Biochemist: Which surface of the target, a DUF2314 domain-containing protein from Brevundimonas, does this nanobody cover?

The target sequence is MDAQERHLEFPGSFEIPDERIRTALVVGDFAKLLFSIGTTGEEGDQETVERMWVVVSERVEGRYLGLLDNEPESIAENDRLWRGVELPFGPEHVIDAQRGDAESVALSKGEPLRRWPR

The starting nanobody is QVQLQESGGGLVQAGDSLRLSCAASGRTSDIAIMGWFRQAPGKEREFVAGIRWSSGSTHYADFVKGRFTISRDNVKNTVYLQMNSLKPEDTAVYYCAAAWFNLFISDSLFYAYWGQGTQVTVSS

The predicted pose of the binder on its target:
Amino acid sequence: MDAQERHLEFPGSFEIPDERIRTALVVGDFAKLLFSIGTTGEEGDQETVERMWVVVSERVEGRYLGLLDNEPESIAENDRLWRGVELPFGPEHVIDAQRGDAESVALSKGEPLRRWPR
Amino acid sequence: QVQLQESGGGLVQAGDSLRLSCAASGRTSDIAIMGWFRQAPGKEREFVAGIRWSSGSTHYADFVKGRFTISRDNVKNTVYLQMNSLKPEDTAVYYCAAAWFNLFISDSLFYAYWGQGTQVTVSS
């Protein structure tokens, strides 16, 4: 979800990092994103919002690729949205950030569970 | 991998209808969302409509205003865009796109697979 649009839609203030922080992530840093996860059950469609961390693995023309660093709670293990899948995101999607370290840099260089097409 | 093939574009007059099709092939079990985007000359690509594959729920850009309808055929792995009451400003190349997870249905960044595009031209 677009973090800036969601900031306007939530009751009360939804605080996100400064644009300077969101645009300056480097390989090994962590970004928290909002994921809208759709599921289908006997009672029809349901959507669950999960806040999950992604470790930045590559910078691409003002955007990022990252590896999902959480296991979603709303769905069973899969190769589409699970820890280790590679996904793109931009500064506008970042709702929180943390500086990485040597371990996270090593994590970011690992083989993705699934690569994003390029 | 998923391949997408658009069809149905062409030249029509204002007020006419046109139906675009997008057939998916390859690893179609990957598809969680499909969408239509368009790009007019000198303009940025913009979201038109999207559909969540499993549920069939739909999302439309504001400029559509009920004129366009997205739908799917799960058996044929095909998505359609029914465009009614076409206007000259609808002239653009229309792209079909798909992704394997349901994130940011209106943001082109989160679409992994793209068709080649089909030209729609609406004359006054």

Structural biologist: It covers several strands and neighboring loops, including a tail bearing target Arg114, Trp116 and Pro117, mostly with its CDR3. Every structure and outcome here is computed rather than measured. Numbering is sequential along each chain, not an antibody scheme.

Biochemist: How does a candidate with F110S+A112L fare?

Structural biologist: Binder Phe110 rests against target Pro88 and His93, and Ala112 against target Trp116 and Pro117. Predicted binding is greatly reduced, with no reliable pose. Losing the ring or crowding the tail could be responsible.

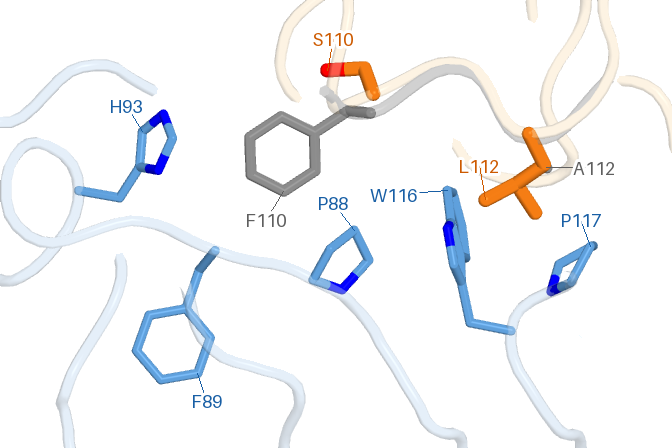
F110S+A112L laid onto the earlier pose near target Pro88, His93 and Trp116, with old side chains gray, new ones orange and target residues blue. These views use one predicted model apiece and draw its polar contacts as dashes; the text goes by what most predictions agree on, which may be fewer bonds.

Biochemist: What about A99G+W100P?

Structural biologist: Binder Ala99 has no steady contact, while Trp100 lies against target Arg80 and the tail, hydrogen-bonding to the Arg80 backbone. This candidate comes out behind in the prediction. Its placement is uncertain, perhaps because glycine and proline alter CDR3's shape.

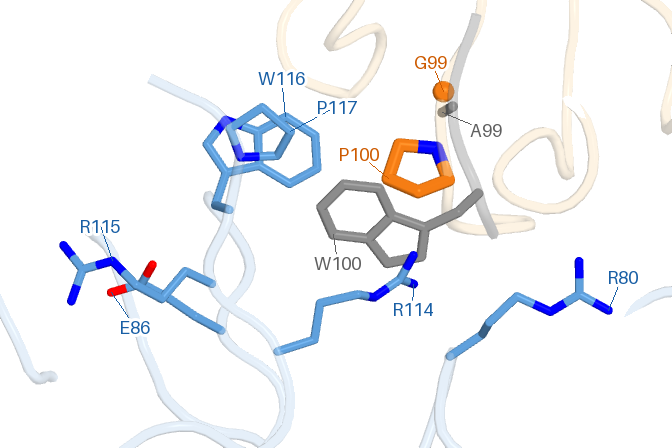
A99G+W100P near target Arg80, Arg114 and Trp116.

Biochemist: And D30Q?

Structural biologist: Asp30, in CDR1, forms a salt bridge with target Arg114. The swap is predicted to destabilize the complex, and no clear pose emerges. Glutamine is neutral, which suggests the charge matters.

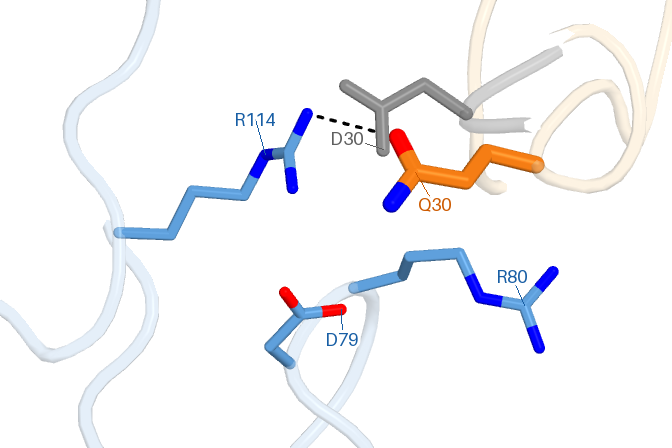
D30Q beside target Asp79, Arg80 and Arg114.

Biochemist: What does D30Y+S55W do?

Structural biologist: It replaces that aspartate and CDR2's Ser55, which hydrogen-bonds to target Asp45. This is a much poorer predicted binder, without a dependable pose. Both swaps put bulky rings at polar contacts, so either could be at fault.

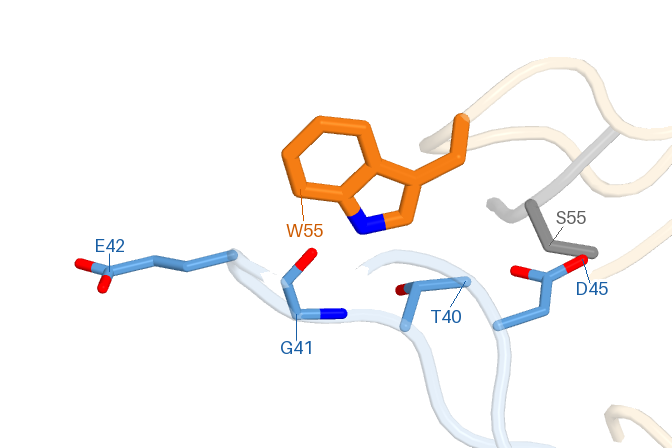
S55W near target Thr40, Glu42 and Asp45.

Biochemist: How about F104W?

Structural biologist: Binder Phe104 touches target Met1, Asp2 and His93. Predicted binding is essentially unchanged, so the swap is not kept. Tryptophan retains the His93 contact, while binder Ser54, Ser55 and Trp100 lose hydrogen bonds. The contacts don't explain why that costs so little.

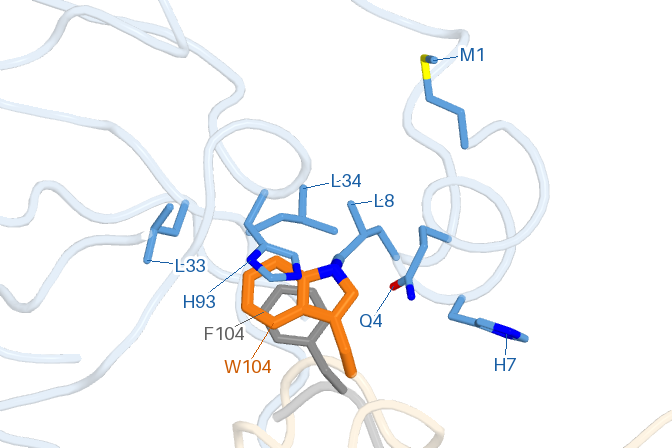
F104W near target Met1, Leu34 and His93.

Biochemist: And S29D+F104W?

Structural biologist: The additional swap replaces CDR1's Ser29, which only grazes target Arg80. The prediction is again about level with the start. Asp29 stays marginal and Trp104 meets target Met1, so neither seems to add much.

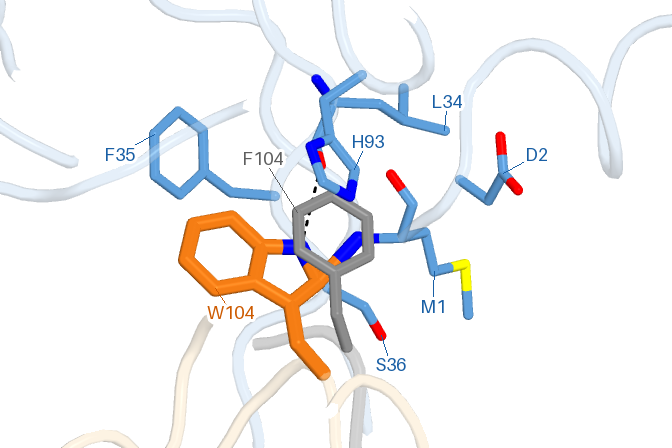
F104W near target Met1, Phe35 and Ser36.

Biochemist: What happens with W100Q+F104I?

Structural biologist: These remove the binder's rings against target Arg80 and the tail, and against target Met1 and His93. The candidate comes out far behind in the prediction and cannot be placed reliably. Lost nonpolar surface at either site might explain it. The start remains the best design so far.

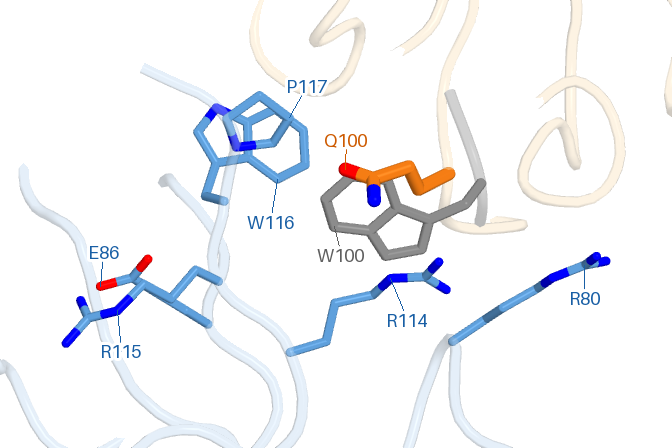
W100Q near target Arg80, Arg114 and Trp116.

Biochemist: What about W100I+F101Y?

Structural biologist: Binder Trp100 spans target Arg80 and the tail, while Phe101 touches only target Trp116. Predicted binding is greatly improved, making this the best design so far. Ile100 keeps the tail contacts, and its backbone hydrogen-bonds to target Arg114. Tyr101 reaches target Val85, Glu86, Leu87, Arg114 and Trp116, hydrogen-bonding to the Glu86 and Arg114 backbones. Binder Arg27 loses its salt bridge to target Asp79, but also its closeness to the like-charged Arg114. The smaller isoleucine may let tyrosine settle in, though neither swap can be credited alone.

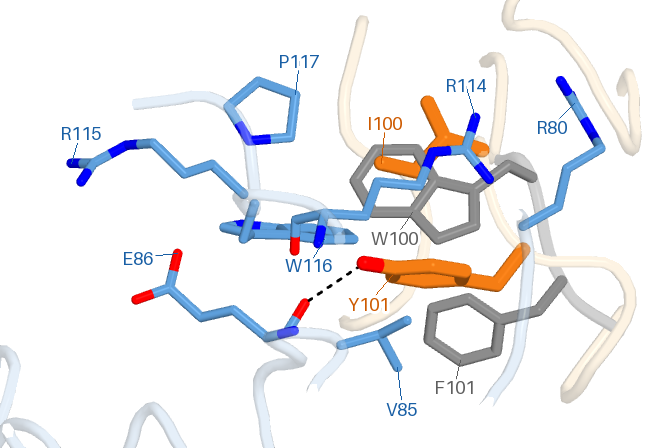
W100I+F101Y among target Val85, Glu86, Arg114 and Trp116.

Biochemist: From there, how does L103M fare?

Structural biologist: Binder Leu103 sits on a hydrophobic patch of target Phe35, Ile37 and Leu81. The swap is predicted to stabilize the complex and is carried forward. Methionine touches Phe35 and Leu81, and binder Phe104 gains a backbone-to-backbone hydrogen bond with target Ser36. A flexible, unbranched side chain may help the loop align with that strand.

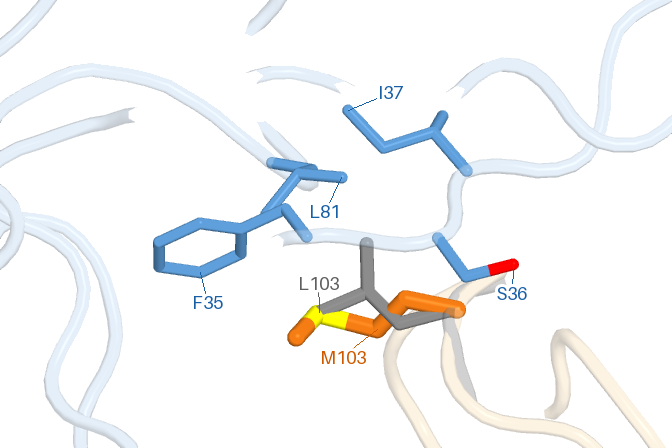
L103M against target Phe35, Ile37 and Leu81.

Biochemist: And Y101I?

Structural biologist: Binder Tyr101 now lies among target Arg80, Leu81, Val85 through Leu87, and the tail. Replacing it gives a far poorer predicted binder. Isoleucine touches only target Trp116, and binder Asp30 and Ile100 lose backbone hydrogen bonds. Tyrosine's reach and hydroxyl probably brace the surrounding interface.

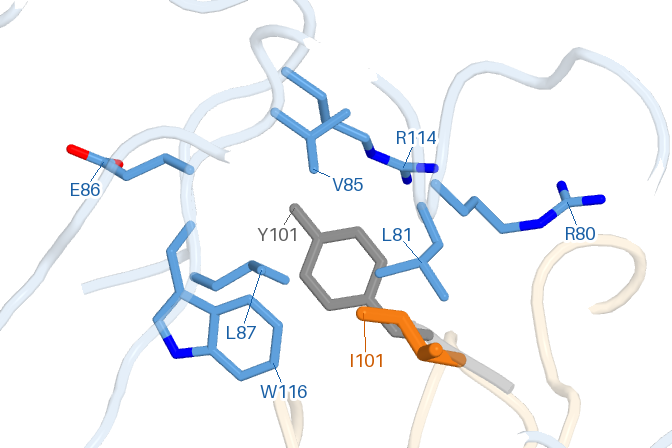
Y101I among target Leu81, Glu86, Arg114 and Trp116.

Biochemist: What does S29W+M103W do?

Structural biologist: Binder Ser29 now hydrogen-bonds through its backbone to target Arg80, and Met103 contacts target Phe35 and Leu81. The pair is predicted to destabilize the complex severely, leaving no trustworthy pose. Tryptophan may be too large at either site.

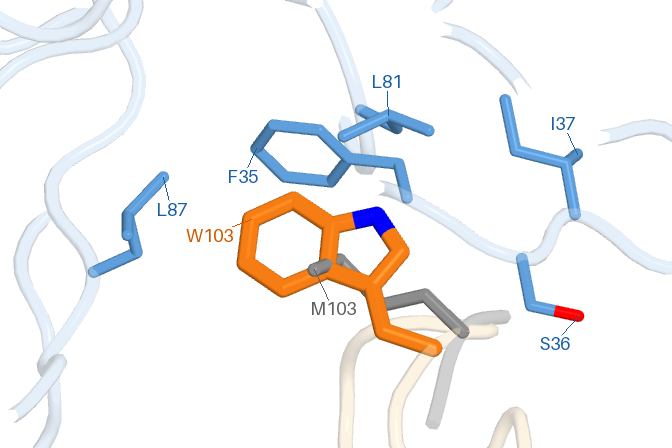
M103W near target Phe35, Ile37 and Leu81.

Biochemist: How about F104N?

Structural biologist: Binder Phe104 now lies along target Met1, Leu34, Phe35 and Ser36. This candidate comes out ahead in the prediction and becomes the best design so far. Asparagine keeps the backbone pairing with Ser36 and adds a side-chain hydrogen bond to that residue's backbone. Binder Met103 gains contact with target Ile37, though Asn102 loses a hydrogen bond to target Gly38. An amide seems to suit this strand's exposed backbone better than a ring does.

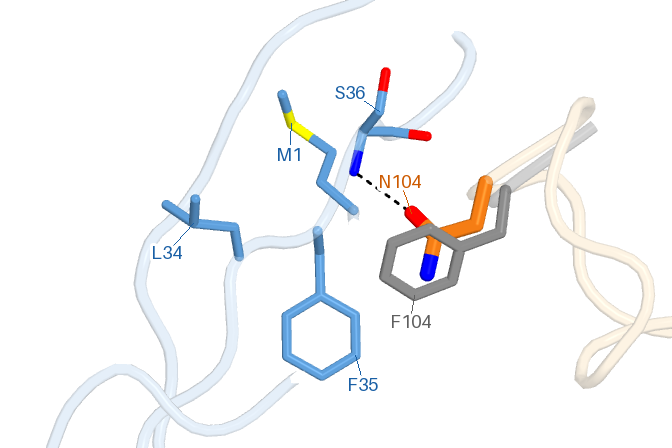
F104N beside target Leu34, Phe35 and Ser36.

Biochemist: And D30E?

Structural biologist: Binder Asp30 has its salt bridge to target Arg114, plus backbone hydrogen bonds to Arg80 and Arg114. Predicted binding holds roughly steady, so aspartate stays. Glutamate only brushes both arginines, so direct contacts don't explain the tie. Keeping a negative charge nearby may be enough.

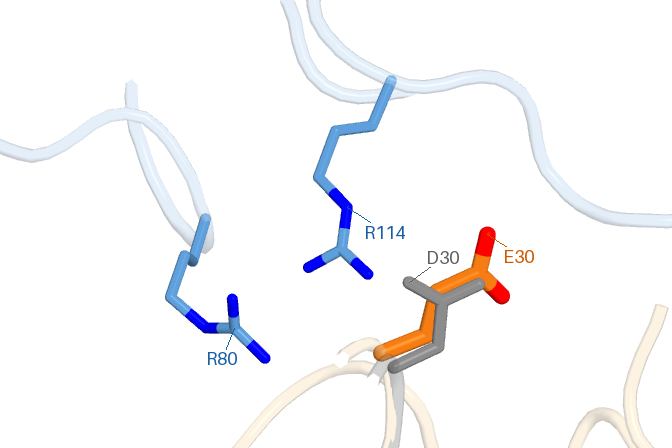
D30E beside target Arg80 and Arg114.

Biochemist: What happens with D30R+R52N?

Structural biologist: Both binder residues form salt bridges, Asp30 with target Arg114 and CDR2's Arg52 with target Glu47. Predicted binding is sharply reduced. Arg30 puts a positive charge near Arg114, Asn52 makes no lasting contact, and binder Ser29 loses its hydrogen bond. Disrupted charge pairing is the likely cause, with each swap's share unknown.

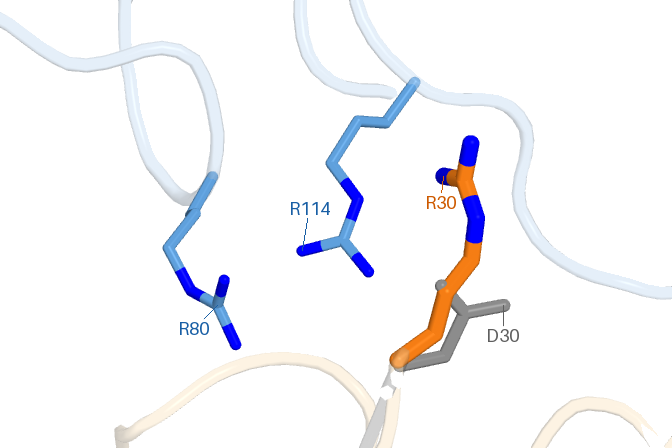
D30R beside target Arg80 and Arg114.

Biochemist: What about I100W+Y101F?

Structural biologist: Binder Ile100 contacts target Arg114 and Trp116, while Tyr101 fills the adjoining site and hydrogen-bonds to target Glu86. The candidate falls far behind in the prediction. The pose shifts, and although Trp100 regains its original contacts, Phe101 touches only target Leu87 and Trp116. Binder Asp30 and Ser57 also lose hydrogen bonds. The missing hydroxyl, the bulkier neighbor or both may keep the ring from seating.

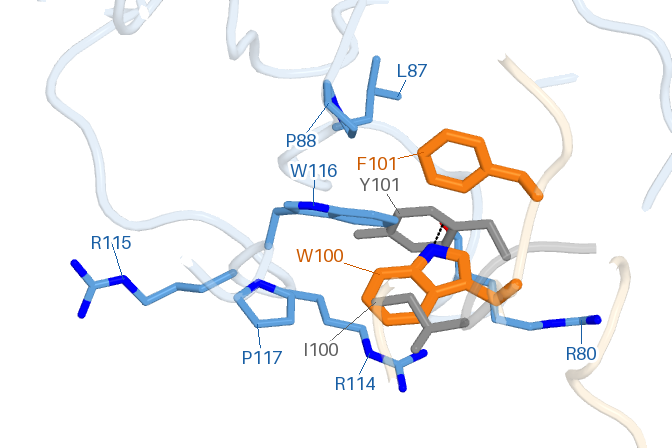
I100W+Y101F near target Arg80, Leu87, Arg114 and Trp116.

Biochemist: Which design is best overall?

Structural biologist: The one carrying W100I+F101Y+L103M+F104N, a far better predicted binder than the start, with a confidently modelled interface.

Its sequence is QVQLQESGGGLVQAGDSLRLSCAASGRTSDIAIMGWFRQAPGKEREFVAGIRWSSGSTHYADFVKGRFTISRDNVKNTVYLQMNSLKPEDTAVYYCAAAIYNMNISDSLFYAYWGQGTQVTVSS

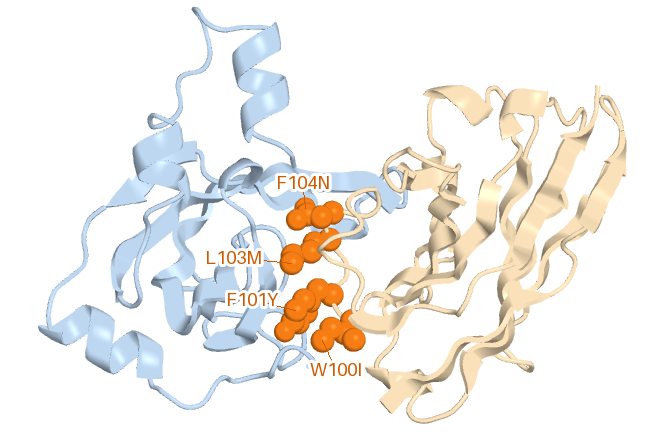
The final complex, with the target pale blue, the binder pale orange and side chains that differ from the start as orange spheres.

Biochemist: So what does this target want from a binder?

Structural biologist: The predictions favor an interface carried by CDR3. Tyrosine at 101, paired with isoleucine at 100, fits between the target's tail and its Glu86 strand. A flexible hydrophobic residue at 103 suits the patch around target Phe35, and a small amide at 104 suits the backbone of target Ser36.

Around that core, they favor a negative charge at binder position 30 near target Arg114. Keeping binder Arg52 opposite target Glu47, small polar Ser55, aromatic Phe110 and compact Ala112 also looks sensible, though those change only in paired swaps. They disfavor trading Tyr101 for isoleucine or losing the charge at 30 and, less certainly, proline or glutamine at 100 and tryptophan at 29, 55 or 103.